# Editing an antibody Fv against a TfoX N-terminal domain

The surface covered by this antibody Fv was made mostly of strands and loops, with hydrophobic side chains interspersed among charged ones and exposed backbone groups. It belonged to a bacterial TfoX N-terminal domain-containing protein. All structures and binding outcomes described here were computational predictions, and none was measured.

Target sequence: MRKSLGSGSKGWRRAGDDDGDGDGEGALVNSFVDYVLDQLHRLGSVEAKAMFGGHGLYCGGVFFAIIAAGRLYFKTDAASRPDYEGREMAAFRPNPKQTLKTYYEVPVEVLEDDEELSAWAERALAAAES

Starting Fv: VH: QVQLQESGPGLVKPSETLSLTCTVSGFFRSNDFYHWVRQAPGKGLEWLGVITSDGLTEYNTPFTSRLTISVDTSKNQFSLKLSSVTAADTAVYYCARGRPDYFLHWGQGTLVTVSS VL: EIVLTQSPDFQSVTPKEKVTITCRASQSVGRYLHWYQQKPDQSPKLLIKHASTPASGIPSRFSGSGSGTDFTLTINSLEAEDAATYYCQQVYGTIYTFGQGTKLEIK

Residues were numbered sequentially along each chain, without an antibody numbering scheme. At the start, heavy-chain L56 lay against target F52, F63, I66, P94 and L100, while heavy-chain D54 paired with target K75. The light chain met target E47 and the stretch from K49 to M51. Each variant was compared with its parent, the best design up to that point.

## 1. Heavy-chain E58->Q and P100->I

Heavy-chain E58, in CDR-H2, touched target M51 and F52 and hydrogen-bonded to the F52 backbone. Heavy-chain P100, in CDR-H3, rested on target Y58. With glutamine and isoleucine in their places, the variant scored above the parent, and both edits were carried forward.

Heavy-chain Q58 retained only the F52 contacts, while heavy-chain I100 reached target W12, K49 and M51 as well as Y58. Light-chain Y92 gained contacts with target K10 and K49, and heavy-chain F33 left target M51. Isoleucine plausibly covered more nonpolar surface than the compact proline ring, although neither edit was tested alone.

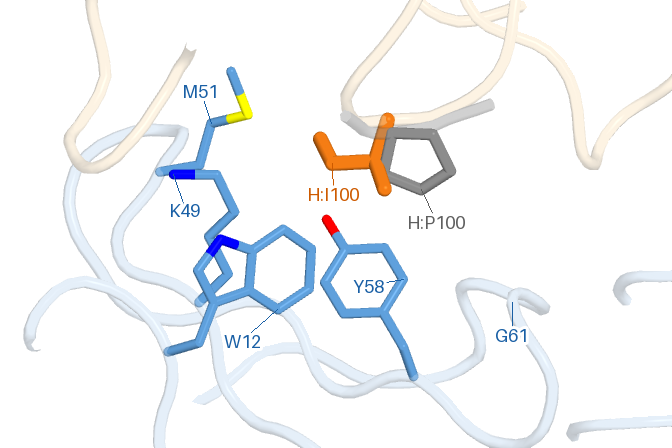
Heavy-chain P100->I, with the old side chain in gray, the new one in orange, and target W12, K49, M51 and Y58 in blue. Only one of the repeated predictions is pictured each time, with dashes for its possible hydrogen bonds; the text goes by what most predictions agree on, which may be fewer bonds.

## 2. Light-chain S28->D and Y32->L

In CDR-L1, light-chain S28 only grazed target S7, G8 and S9, whereas light-chain Y32 leaned on target W12 and hydrogen-bonded to target E47. Predicted affinity was far lower after the two edits, and the parent was kept.

The complex could not be modelled reliably, so the new contacts were unknown. Leucine lacks both the ring and the hydroxyl of tyrosine, which offered one explanation, but the added negative charge could also have contributed.

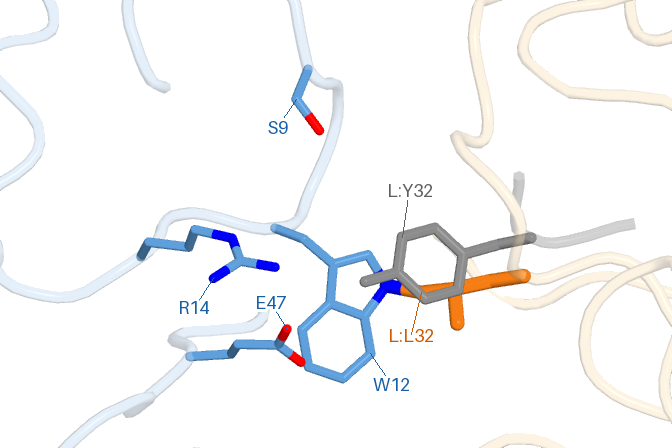
Light-chain Y32->L beside target S9, W12, R14 and E47.

## 3. Heavy-chain S30->I and light-chain V29->H

Heavy-chain S30, in CDR-H1, hydrogen-bonded to the backbone of target A128. Light-chain V29, in CDR-L1, had no consistent target partner. The variant scored far below the parent and was discarded.

No dependable binding arrangement emerged. Isoleucine has no hydroxyl to offer, and histidine may have disturbed the internal packing of CDR-L1, but the two effects could not be separated.

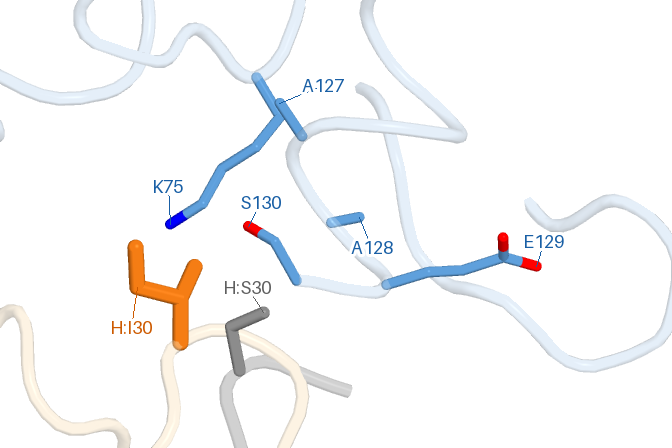
Heavy-chain S30->I near target K75 and A127 through S130.

## 4. Light-chain V91->T

Light-chain V91, in CDR-L3, hydrogen-bonded through its backbone to target K49. Threonine, similar in shape but more polar, was predicted to be helpful, and this variant became the parent.

The backbone of light-chain T91 bonded to both target W12 and K49. Elsewhere, light-chain T94 gained a bond to the target A50 backbone, heavy-chain L56 regained contact with target I66, and heavy-chain Q58 met target M51. Since the bonds at the edited position came from its backbone, threonine probably acted indirectly, by adjusting how the loop sat.

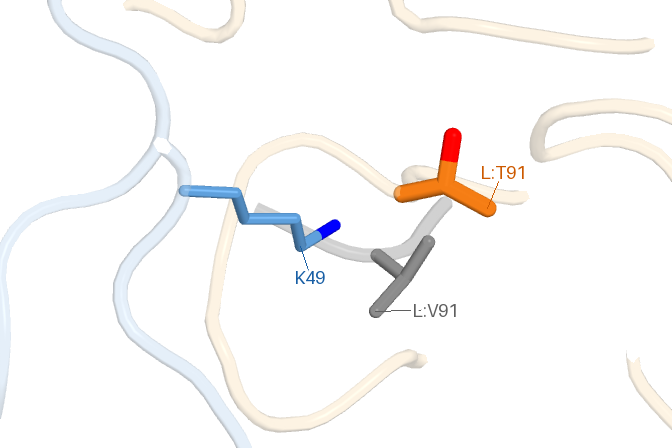
Light-chain V91->T next to target K49.

## 5. Heavy-chain N31->W

In CDR-H1, heavy-chain N31 touched target V62 and hydrogen-bonded to the backbone of target F63. Replacing it with tryptophan lowered predicted affinity, so the edit was dropped.

The tryptophan contacted target V62 and E129 but made no bond to F63. Bonds from heavy-chain S30 to target S130 and from heavy-chain G55 to target Q98 also disappeared, while light-chain Y92 gained one to target G11. The larger ring apparently did not repay the loss of well-placed polar contacts.

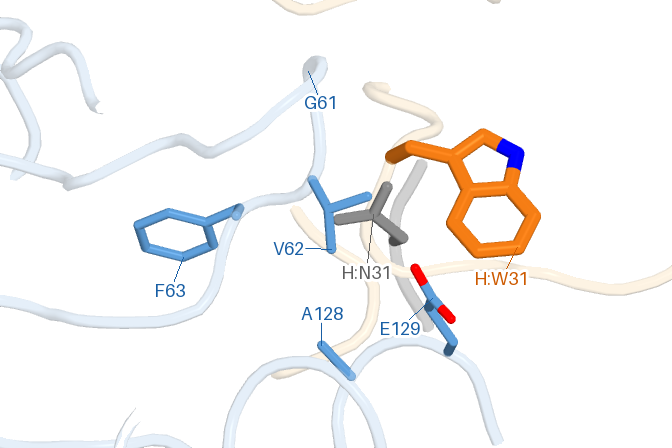
Heavy-chain N31->W with target V62, F63, A128 and E129.

## 6. Light-chain T94->A

Light-chain T94, in CDR-L3, sat against target A50 and M51 and bonded to the A50 backbone. Trimming it to alanine was predicted to be harmless, but brought no gain and was not adopted.

Alanine touched only target M51, suggesting that the A50 contacts were dispensable. The bond between heavy-chain S30 and target S130 vanished here too, so its loss alone was unlikely to explain variant 5.

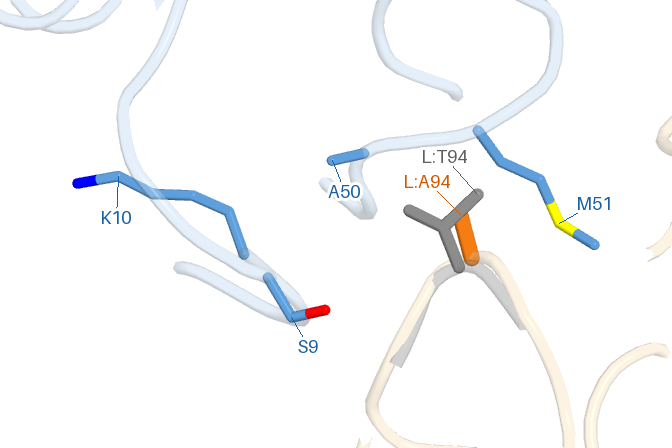
Light-chain T94->A near target S9, K10, A50 and M51.

## 7. Heavy-chain D54->Y and light-chain T91->I

Heavy-chain D54, in CDR-H2, formed a salt bridge with target K75, hydrogen-bonded to target T102 and Y103, and rested against Y103. Light-chain T91 made backbone bonds to target W12 and K49. Together, the edits were predicted to be very harmful, and neither was kept.

The Fv could not be placed with confidence. Exchanging a small, charged hydrogen-bond acceptor for a bulky neutral ring may have dismantled the polar network, though the light-chain edit could have shared the blame.

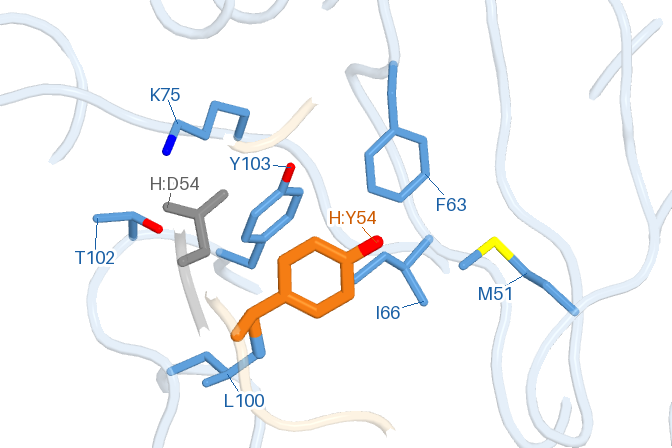
Heavy-chain D54->Y among target F63, K75, T102 and Y103.

## 8. Heavy-chain N31->G and D54->I

Heavy-chain N31 contacted target V62 and F63, and heavy-chain D54 engaged target K75, T102 and Y103. With glycine and isoleucine substituted, the variant scored far below the parent, which was retained.

Again there was no trustworthy model of the complex. Both variants lacking the aspartate had fared badly, consistent with a need for negative charge beside target K75. Each carried another edit, however, and variant 5 had already shown sensitivity at heavy-chain N31.

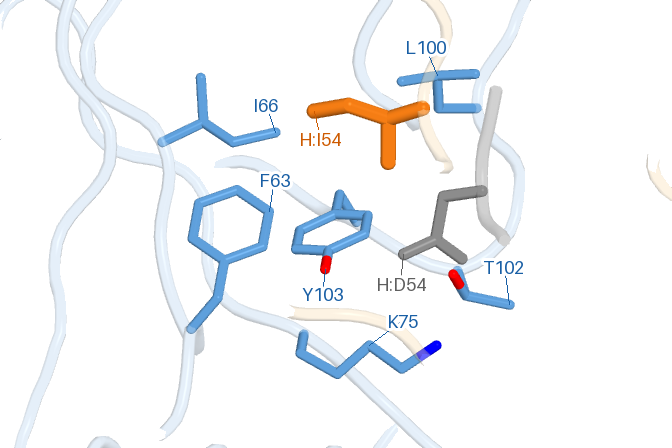
Heavy-chain D54->I among target I66, K75, T102 and Y103.

## 9. Light-chain T94->D and Y96->T

Within CDR-L3, light-chain T94 contacted target A50 and M51, and light-chain Y96 lay against target K49 and M51. Predicted affinity was essentially unchanged by the pair of edits, and the parent stayed.

The aspartate touched only target M51, and the new threonine made no lasting target contact. The original side chains therefore seemed to contribute little in this setting.

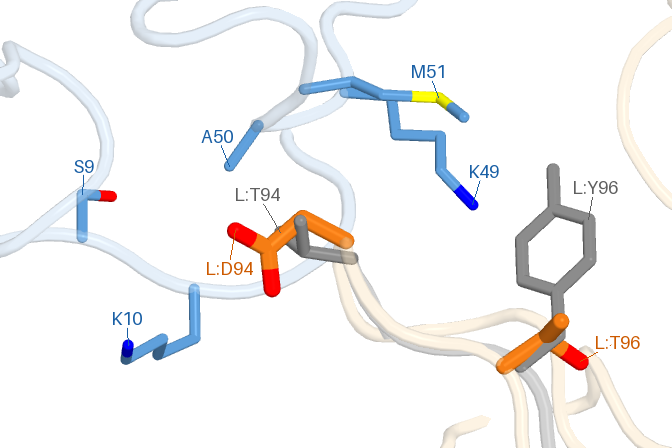
Light-chain T94->D and Y96->T with target K10, K49, A50 and M51.

## 10. Heavy-chain R99->T

Heavy-chain R99, in CDR-H3, had no persistent contact with the target. The threonine variant scored above the parent and replaced it.

Threonine had no regular target partner either, so the contacts did not explain the result. An effect on loop shape or overall charge was possible.

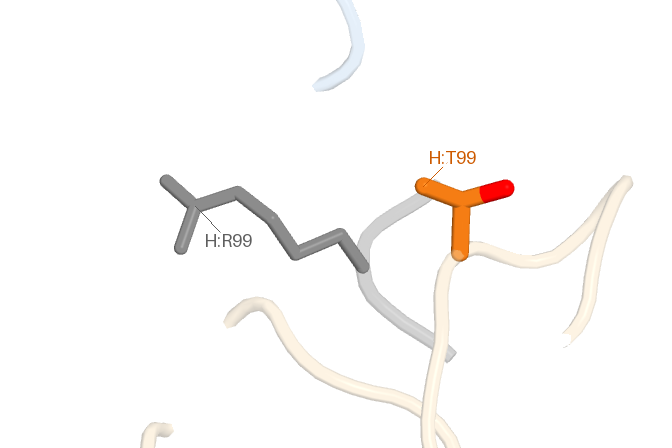
Heavy-chain R99->T, with no target residue near enough to be drawn.

## 11. Heavy-chain F33->Y and light-chain Y96->T

Heavy-chain F33, in CDR-H1, nestled against target Y58 and F63, while light-chain Y96 touched target K49 and M51. This combination was predicted to be harmful and was set aside.

The new tyrosine hydrogen-bonded to target Y58 but lost the aromatic packing. The threonine made no stable contact, and light-chain Y92 lost its backbone bond to target K49. Because light-chain Y96->T had been tolerated in variant 9, suspicion fell on the added hydroxyl, although that edit was never isolated.

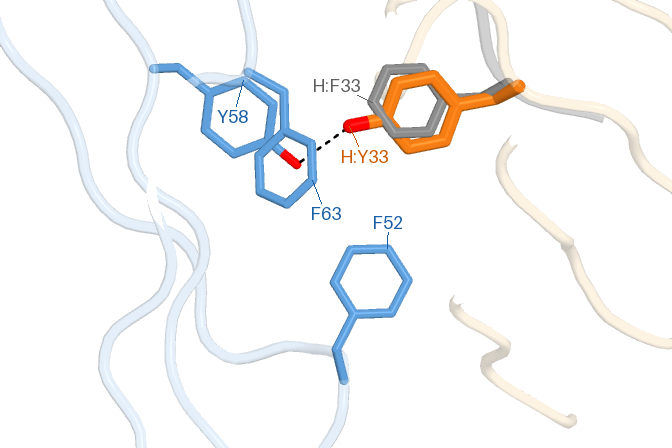
Heavy-chain F33->Y beside target F52, Y58 and F63.

## 12. Heavy-chain D101->T and light-chain T94->D

Heavy-chain D101, in CDR-H3, lay against target W12, and light-chain T94 touched target A50 and bonded to its backbone. The edited Fv scored below the parent and was not carried forward.

Heavy-chain T101 contacted target K49 instead of W12, and light-chain D94 only brushed target A50 and M51. Heavy-chain I100 and light-chain Y32 also lost target W12, while target Y58 exchanged packing with heavy-chain F33 for a bond to light-chain Y32. As variant 9 had tolerated light-chain T94->D, a CDR-H3 change that loosened packing around target W12 seemed the likelier cause.

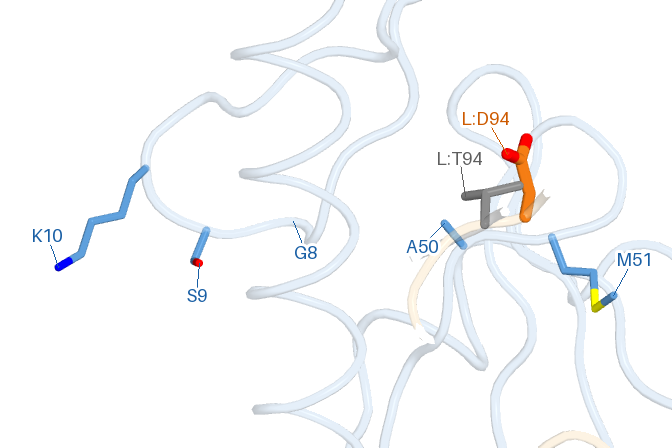
Light-chain T94->D near target G8, S9, K10, A50 and M51.

## 13. Heavy-chain I100->L and light-chain Y32->F

Heavy-chain I100 contacted target W12, K49, M51 and Y58. Light-chain Y32 touched target W12 and bonded to target E47. Predicted affinity was lower with these edits, so the parent remained.

Leucine kept the same partners as isoleucine, and phenylalanine kept target W12 but could not bond to E47. Heavy-chain F33 also lost target Y58, and light-chain Y96 lost target K49. The missing hydroxyl, the altered branching, or both may have been responsible.

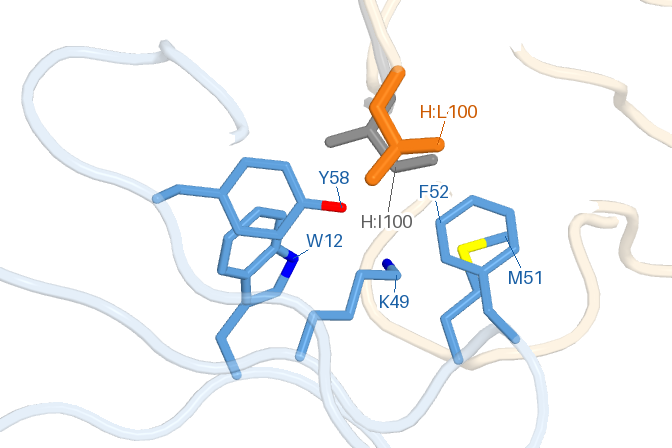
Heavy-chain I100->L with target W12, K49, M51, F52 and Y58.

## 14. Light-chain R31->K

Light-chain R31, in CDR-L1, sat near the likewise positive target R14. The lysine variant scored about level with the parent and was not adopted.

Lysine made no sustained target contact. It preserved the positive charge, so the edit revealed little about whether repulsion mattered here.

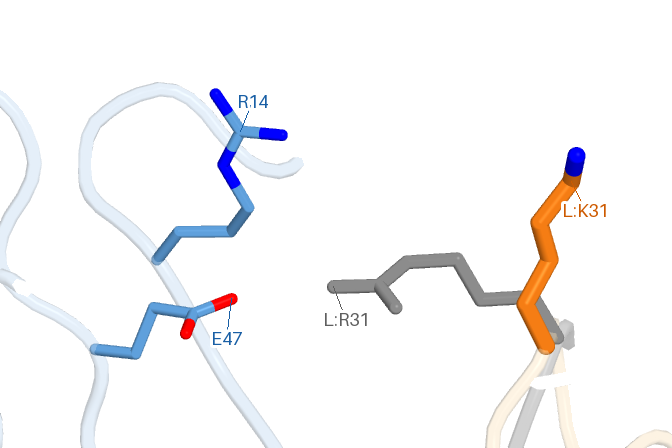
Light-chain R31->K near target R14 and E47.

## The final design and the target's preferences

Variant 10 was the best overall, with predicted affinity far higher than at the start and a confidently modelled interface. It carried heavy-chain E58->Q, R99->T and P100->I, together with light-chain V91->T.

Final Fv: VH: QVQLQESGPGLVKPSETLSLTCTVSGFFRSNDFYHWVRQAPGKGLEWLGVITSDGLTQYNTPFTSRLTISVDTSKNQFSLKLSSVTAADTAVYYCARGTIDYFLHWGQGTLVTVSS VL: EIVLTQSPDFQSVTPKEKVTITCRASQSVGRYLHWYQQKPDQSPKLLIKHASTPASGIPSRFSGSGSGTDFTLTINSLEAEDAATYYCQQTYGTIYTFGQGTKLEIK

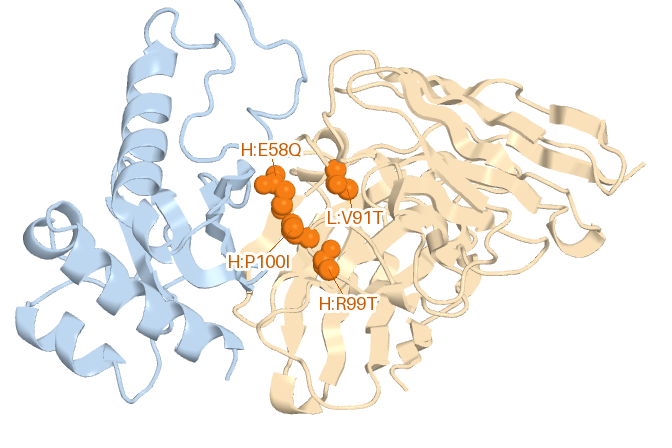
The whole final complex, with the target in pale blue, the binder in pale orange, and side chains that differ from the start as orange spheres.

The predictions favored a hydrophobic center: heavy-chain I100 against target W12, K49, M51 and Y58, heavy-chain F33 against target Y58 and F63, and the never-edited heavy-chain L56 in the patch around target F52. Around it they favored specific polar partners, namely acidic heavy-chain D54 for target K75, small hydrogen-bonding heavy-chain S30 and N31 for the target backbone, and light-chain Y32 for target E47 and W12. Apart from heavy-chain N31, the edited positions among these were tested only in pairs.

Threonine was preferred at light-chain 91 and heavy-chain 99, probably for indirect reasons. CDR-L3 held target K49 largely through its backbone, and light-chain 94 and 96 allowed some variation, as did light-chain 31. The predictions argued against bulky replacements for the small polar residues, removal of the charge facing target K75, and changes that loosened packing around target W12 or Y58.